User: How does the starting design sit on its target? It is a 117-residue nanobody, numbered sequentially along the chain, against the transcriptional regulatory protein TcrA from Lactobacillus helveticus.

Target: MTKPFSLKELLTRLRSKERRQDDFTPNEVSIGDVILNVSEQELVSHNSIRLNGQETQLMDYFILNEGKELSTEELLSHVWKNDEDANSDVVWIYVSYLRQKLQSIQSTITIDGIKGGNYQLVK

Starting design: QVQLQESGGGLVQAGGSLRLSCAASGSSISDYIMGWYRQAPGKQRELVAVINSEMTIYADSVKGRFTISRDNAKNTVYLQMDSLRPEDTAVYYCNALGKYYTTKNYWGQGTQVTVSS

Predicted structure:
Amino acid sequence: MTKPFSLKELLTRLRSKERRQDDFTPNEVSIGDVILNVSEQELVSHNSIRLNGQETQLMDYFILNEGKELSTEELLSHVWKNDEDANSDVVWIYVSYLRQKLQSIQSTITIDGIKGGNYQLVK
Amino acid sequence: QVQLQESGGGLVQAGGSLRLSCAASGSSISDYIMGWYRQAPGKQRELVAVINSEMTIYADSVKGRFTISRDNAKNTVYLQMDSLRPEDTAVYYCNALGKYYTTKNYWGQGTQVTVSS
């Protein structure tokens, strides 16, 4: 017996299969009205905006963990894992940049959370 | 690596204004997220404001009263502090944070701001 897939789940599975089967595959992930192109470091909704490398990695981690509350410590350990100087202020700074960039591309996606606490990507 | 020197601190009455400067040398401030932090006696150092080439971020406690700005030609960052309150009394530190491939922090030695009632 099989369950129906959501469109998002189907697109994610198709993109993962394409990556394994081809030497070139766009590294795109999506949530709601946002597409993140990891290889181009571009966040796309009604408009588009460039990200730096750290913003791209942070947004990718949020999308991969859609629906989960992510602690500051978890974000430090996974997104800044080889950076001993990173701290809770660094996480808050980058979350704040992503919040502003999501707004600038007119996305309905937001990031909930307070400095030093847990953050969550919200559709 | 960048060296940072703050100036412009001093004693000011509540409601007054003060402008802090942070002169950078050794590297261009355009390579960093530049910021101001402050530390009151007995408290942890707290973020006040940061600026990169395109965006500014402020702590809630200073929004609407403080303005961070930069002058790349002078390699200098400023903090305009208006409507000062006694609780703004602290040592203010300039900070440079690497923005792409490292998050190394560089700190100035600090400048004292004292707001009298």

Expert: The predictions cannot place it on TcrA with confidence. All structures and binding effects here are computed, not measured in a laboratory.

User: Each design is compared with the best design so far, beginning with this one. The binder's Leu97, in CDR3, has no reliable contacts yet. How does L97F rate?

Expert: Harmful, the predictions suggest. The nanobody still has no settled position, so no contact explains the decline. Leu97 stays.

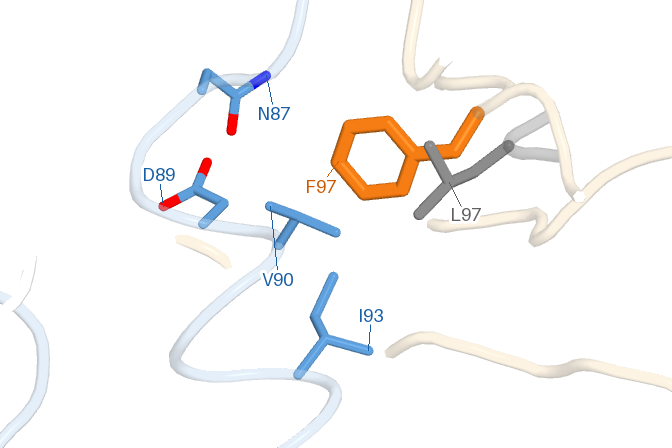
L97F near the target's Asn87, Asp89, Val90 and Ile93, with the old side chain gray, the new one orange and target residues blue. Throughout, dashed lines are the polar contacts of just the one model drawn; the text counts only contacts that most of the models share.

User: The binder's Thr102, also in CDR3, likewise has no known partner. Which way does affinity move with T102S?

Expert: Upward, as predicted, and Ser102 is kept. The nanobody now takes a definite position, with Ser102 grazing the target's loop residue Asp83. Losing a methyl group while keeping the hydroxyl may let CDR3 settle there.

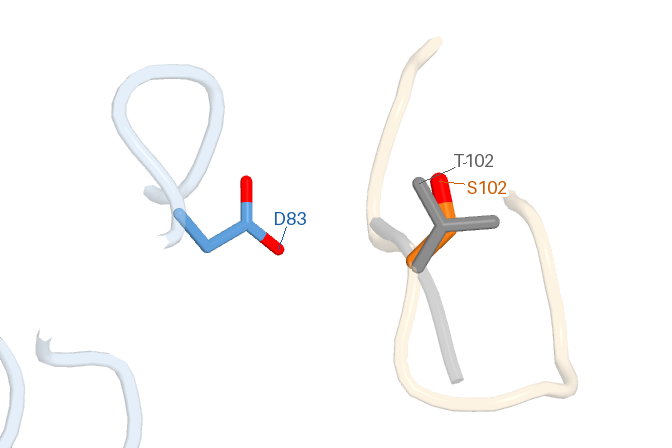
T102S beside the target's Asp83.

User: The binder's Asn52, in CDR2, hydrogen-bonds to and packs against Tyr97 on a target helix. Is binding diminished with N52D?

Expert: No, predicted binding is greatly enhanced, and Asp52 is carried forward. It keeps both contacts, although the binder's Glu54 loses a salt bridge to the target's Lys101. A carboxylate of the same size as the amide may accept a stronger hydrogen bond from tyrosine.

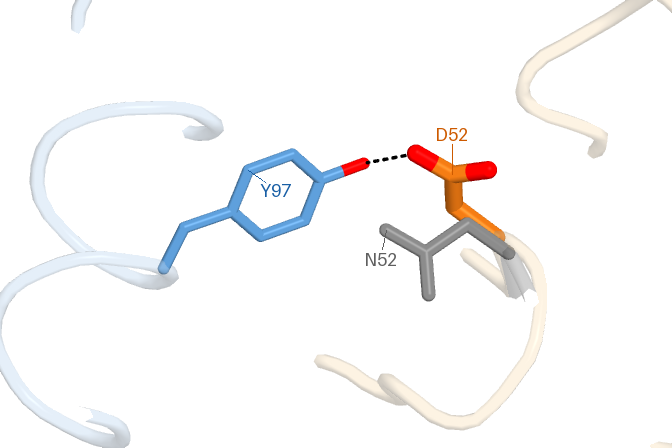
N52D beside the target's Tyr97.

User: Asp52 holds that tyrosine, and the binder's Met55 packs on the target's Tyr97 and Gln100. How would you rate D52I/M55T?

Expert: Very harmful, most likely: the model can no longer place the nanobody reliably. Isoleucine cannot make a side-chain hydrogen bond and threonine lacks methionine's reach, but either or both could be responsible.

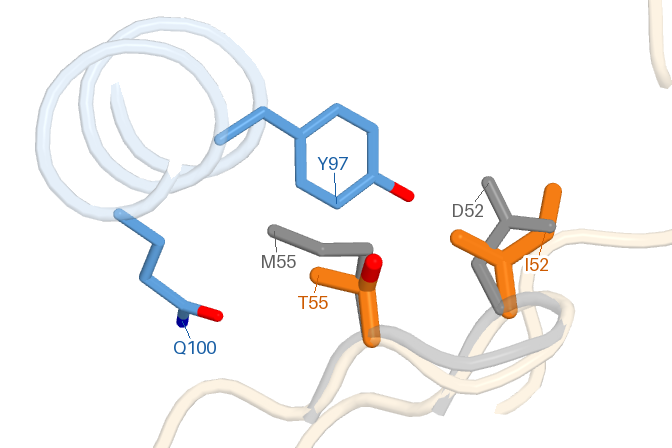
D52I/M55T laid onto the earlier design's pose, with the target's Tyr97 and Gln100.

User: The binder's Thr56, in CDR2, hydrogen-bonds through its backbone to the target's Gln100. Where does T56I take affinity?

Expert: Downward, in the predictions. The backbone bond survives and the binder's Glu54 regains its salt bridge, but Asp52 stops packing on the target's Tyr97. A small shift of CDR2 may be the cost. Thr56 stays.

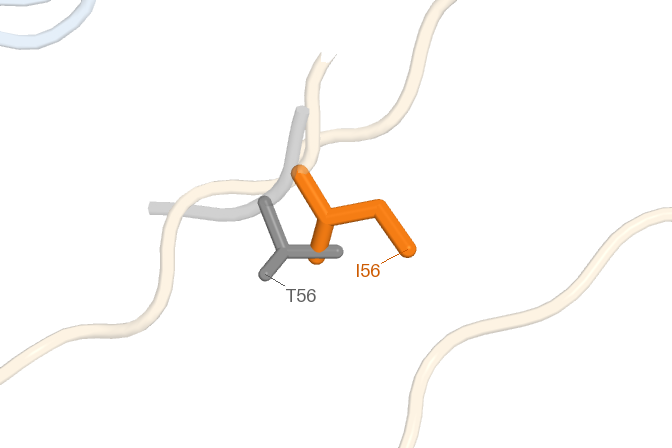
T56I, with no target residue close enough to be drawn.

User: Back to Met55, resting on the target's Tyr97 and Gln100. Does M55F diminish binding?

Expert: Yes, modelled binding is diminished. Phenylalanine packs on both and on the target's Lys101, but the binder's Asp52 loses its hydrogen bond to Tyr97. A rigid ring may disturb an arrangement that flexible methionine accommodates.

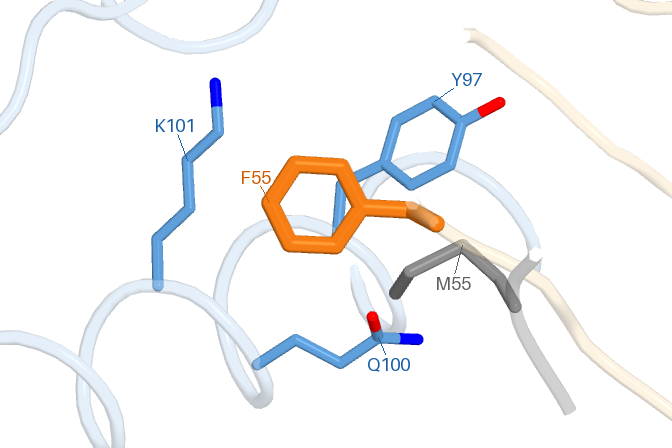
M55F among the target's Tyr97, Gln100 and Lys101.

User: The binder's Leu97 now lightly touches the target's Val90 and Ile93. How does L97F rate in this setting?

Expert: Strongly harmful, by prediction, with no dependable binding position left. The space beside those helix residues may be too tight for a ring.

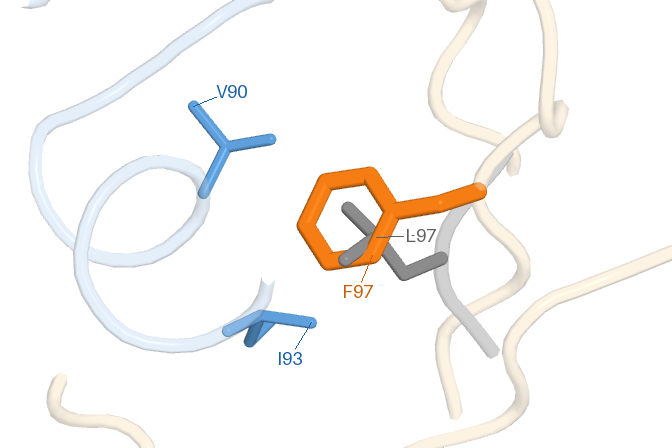
L97F beside the target's Val90 and Ile93.

User: And which way does affinity go if that same leucine becomes tryptophan, L97W?

Expert: Steeply downward, as computed. Tryptophan packs on the target's Asp85, Ala86 and Val90. However, the binder's Ser102 loses its hydrogen bond to Asp85, and Thr103 loses both its bond to Ala86's backbone and its packing on Val90. As with phenylalanine, bulk seems the problem, here displacing useful CDR3 contacts.

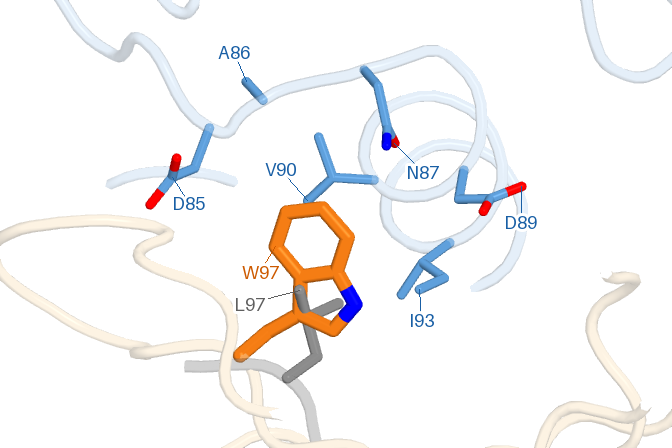
L97W near the target's Asp85, Ala86, Val90 and Ile93.

User: Asp52 bonds to the target's Tyr97, while the binder's Lys104, in CDR3, only brushes the target's Asp85. Is binding diminished with D52E/K104Y?

Expert: Yes, it is expected to weaken. Glu52 still packs on Tyr97, but the hydrogen bond now involves backbone, and its charge sits near the target's Glu55. Tyr104 just brushes Asp85. The binder's Ile33, Val50 and Met55 gain helix contacts, while Ser102 and Thr103 lose loop contacts. Repulsion may contribute, though the mutations cannot be judged separately.

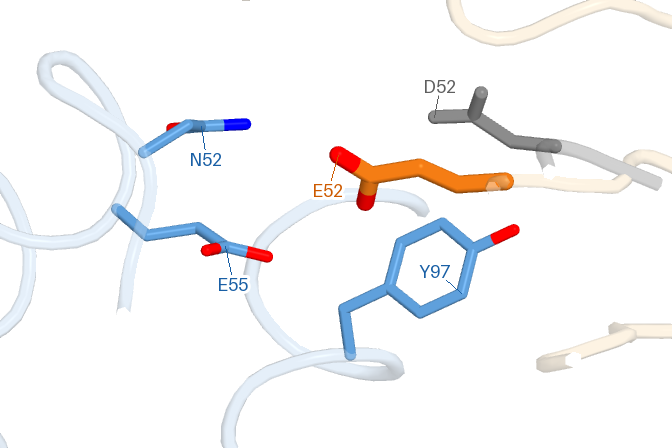
D52E near the target's Asn52, Glu55 and Tyr97.

User: The binder's Ser53, in CDR2, has no consistent target contact, and Thr56 has its backbone bond to the target's Gln100. What is your rating of S53G/T56I?

Expert: Beneficial, most likely, and both are kept. Gly53 gains no steady contact, Ile56 retains the backbone bond, and Ser102 loses its bond to the target's Asp85, so contacts don't explain the gain. Since T56I alone hurt the same parent design, glycine appears to make the difference, perhaps by letting CDR2 turn more easily.

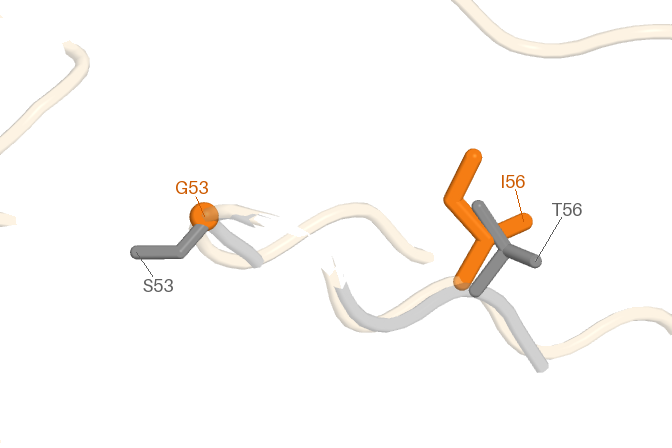
S53G/T56I, with no target residue near enough to be drawn.

User: The binder's Asn105, in CDR3, skims the target's Asn87, and Asp52 still holds the target's Tyr97. Which way does affinity move with D52Q/N105G?

Expert: Far downward, the predictions say, and the nanobody's placement becomes uncertain. Glutamine is longer than aspartate and uncharged, and glycine could loosen CDR3. Neither can be singled out.

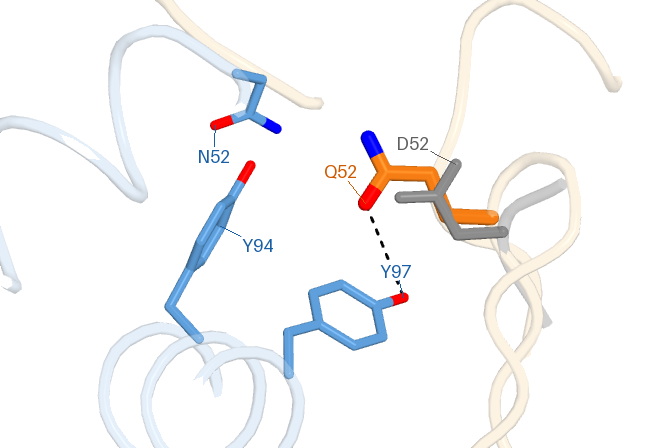
D52Q near the target's Asn52, Tyr94 and Tyr97.

User: The binder's Lys99, in CDR3, makes only slight contact with the target's Tyr94. Is binding diminished with K99L?

Expert: Yes, severely in the model, which no longer settles on a binding position. So light a contact doesn't explain that. Lysine's charge may suit this acidic target surface, or it may support the shape of CDR3.

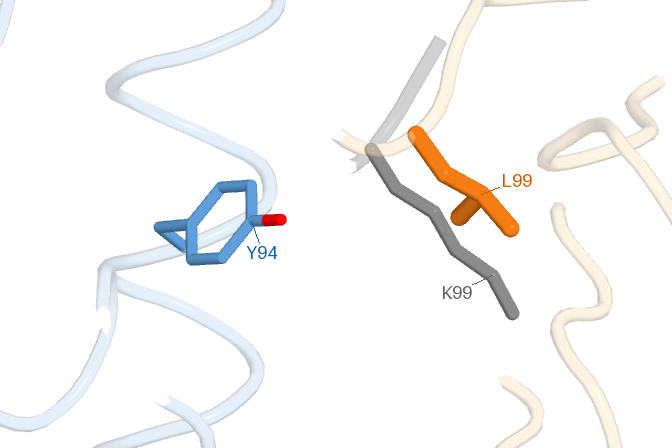
K99L beside the target's Tyr94.

User: Ile56 bonds to the target's Gln100 through its backbone. How does I56S rate?

Expert: Neutral, most likely, so Ile56 stays. Serine keeps that bond, and the binder's Ser102 regains its bond to the target's Asp85. With Gly53 present, the side chain at 56 seems to matter little.

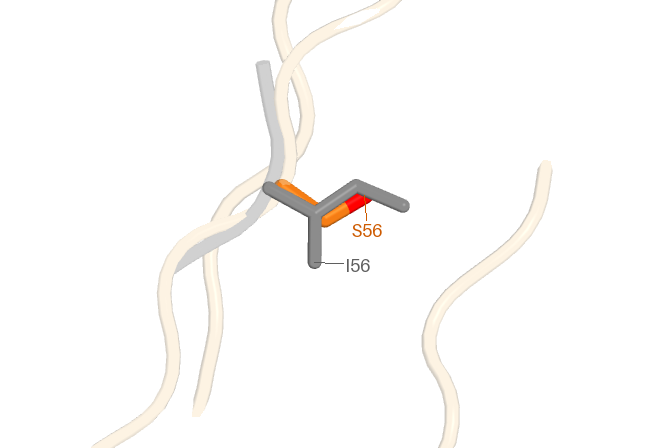
I56S, with no target residue within drawing range.

User: Ser102 lightly touches the target's Asp83 and Asp85, and Asp52 sits against the target's Tyr97. Where does affinity go with D52W/S102Y?

Expert: Sharply downward, by prediction, with no trustworthy placement. Large rings replace small polar side chains at both ends of the interface, and crowding at either could account for it.

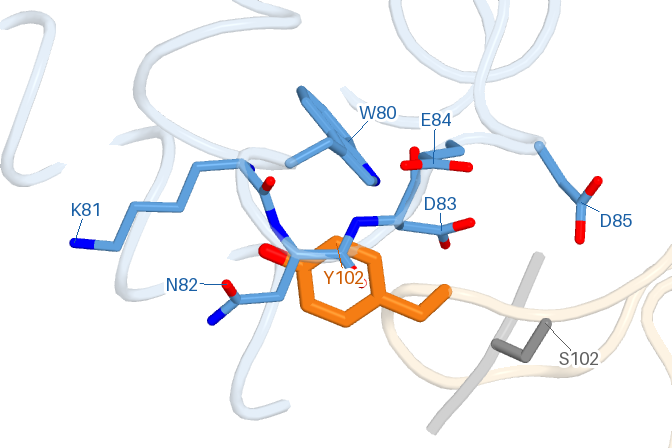
S102Y laid onto the earlier design's pose, beside target residues Trp80 through Asp85.

User: The binder's Thr103, in CDR3, hydrogen-bonds to the target's Asp83 through side chain and backbone, bonds to Ala86's backbone, and packs on Asp83 and Val90. Does T103K diminish binding?

Expert: Yes, predicted binding is greatly diminished. Lysine packs on Asp83 and forms a salt bridge with it, and the binder's Asn105 gains a backbone bond to the target's Asp85. But threonine's hydrogen bonds and Val90 packing are gone. Its compact fit apparently outweighs a charge pair.

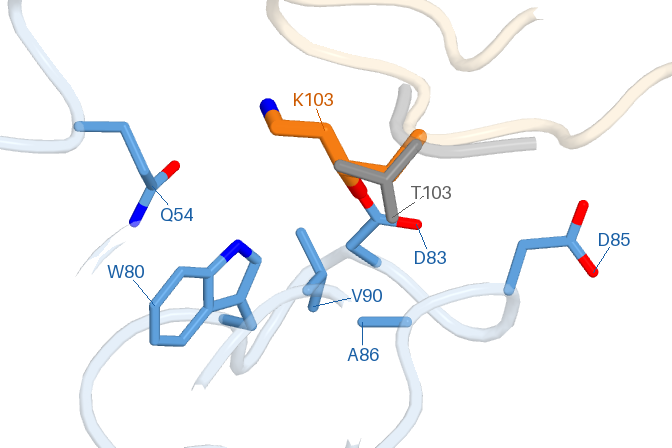
T103K near the target's Asp83, Asp85, Ala86 and Val90.

User: How would you rate D52S alone, given Asp52's hydrogen bond and packing with the target's Tyr97?

Expert: Very harmful, most likely, leaving the nanobody without a reliable position. This isolates residue 52 and suggests that being small and polar is not enough. Serine lacks both aspartate's reach and its charge.

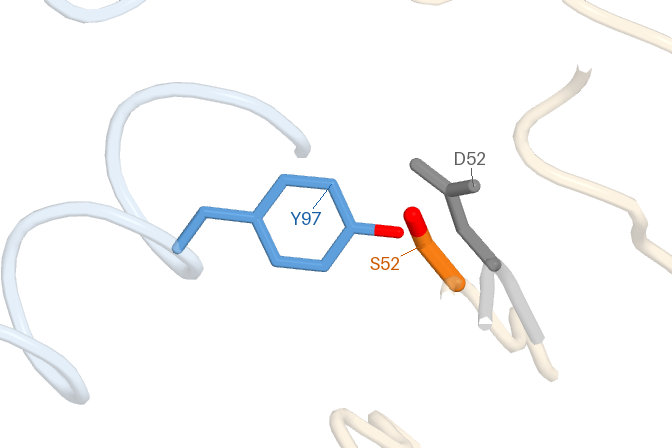
D52S beside the target's Tyr97.

User: In the binder's CDR3, Tyr101 has no lasting target contact and Asn105 skims the target's Asn87. Which direction does affinity take with Y101G/N105Q?

Expert: Upward, as modelled, and both are carried forward. Gly101 grazes the target's Asp83, Gln105 still skims Asn87, and Ser102 recovers its hydrogen bond to the target's Asp85. CDR3 may fit the loop better, though neither mutation can take sole credit.

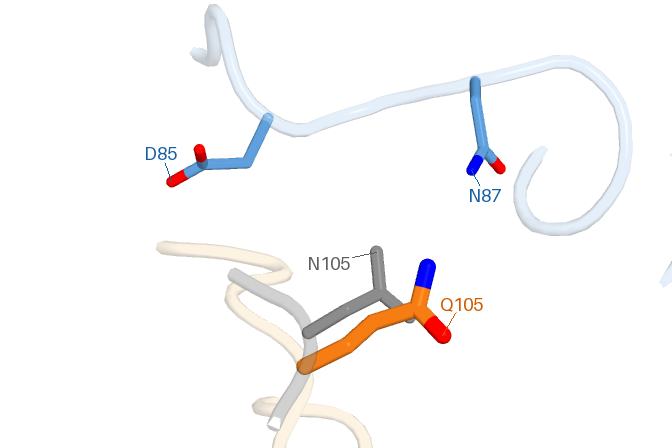
N105Q near the target's Asp85 and Asn87.

User: The binder's Ile33, in CDR1, packs on the target's Tyr94 and Tyr97. Is binding diminished with I33W?

Expert: Yes, a large drop is predicted. Tryptophan also reaches the target's Glu55 and Ile93, and the binder's Met55 and Lys99 gain backbone bonds. Yet Asp52 loses its hydrogen bond to Tyr97, and Ser102 its bond to Asp85. The ring probably pushes the interface out of alignment.

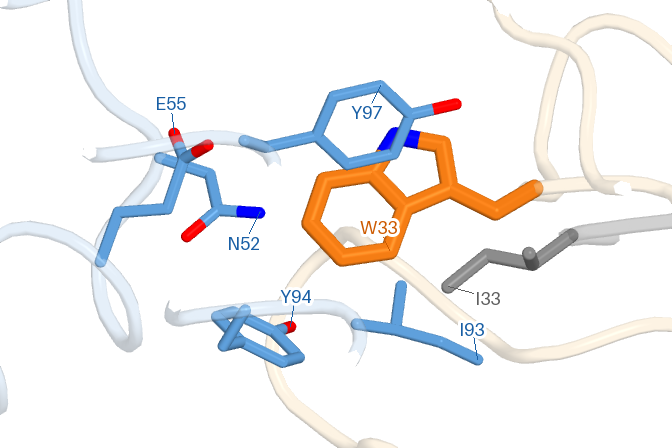
I33W among the target's Asn52, Glu55, Ile93, Tyr94 and Tyr97.

User: Which design is best overall?

Expert: The one carrying N52D/S53G/T56I/Y101G/T102S/N105Q. Its predicted binding is far better than the starting design's, and its interface is modelled with confidence.

Final design: QVQLQESGGGLVQAGGSLRLSCAASGSSISDYIMGWYRQAPGKQRELVAVIDGEMIIYADSVKGRFTISRDNAKNTVYLQMDSLRPEDTAVYYCNALGKYGSTKQYWGQGTQVTVSS

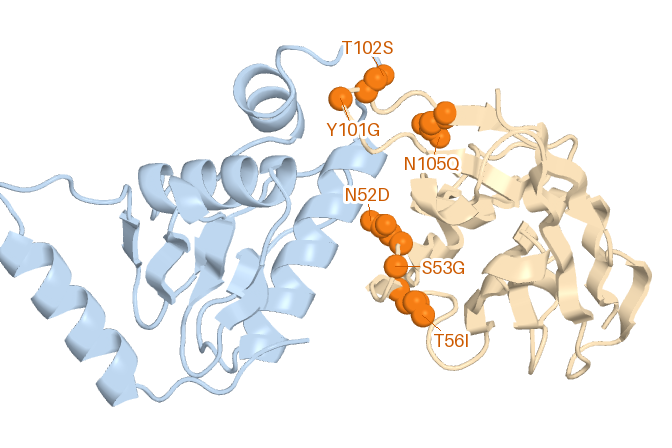
The whole final complex, with the target pale blue, the binder pale orange and side chains that differ from the start as orange spheres.

User: So what does this target want from a binder?

Expert: The predictions favor a close fit to a helix and its neighboring acidic loop. On the helix, they favor aspartate at binder position 52, hydrogen-bonded to the target's Tyr97, flanked by medium-sized hydrophobic Ile33 and flexible Met55. The binder's Leu47, Val50 and Ile57 together cover the target's Trp92, Ile93, Ser96 and Tyr97, though alternatives there are untested. Position 56 holds the target's Gln100 through its backbone, and the binder's Leu97 rests on Val90.

At the loop, they favor small hydroxyl side chains: the binder's Ser102 for Asp85, and Thr103 for Asp83, Ala86 and nearby Val90. They also favor keeping Lys99, glycine at 53, and Gly101 paired with Gln105.

They disfavor aromatic rings at binder positions 33, 55 and 97, and replacing Asp52 or Thr103. Extra packing or a new salt bridge does not improve predicted binding when it costs the hydrogen bonds those residues make.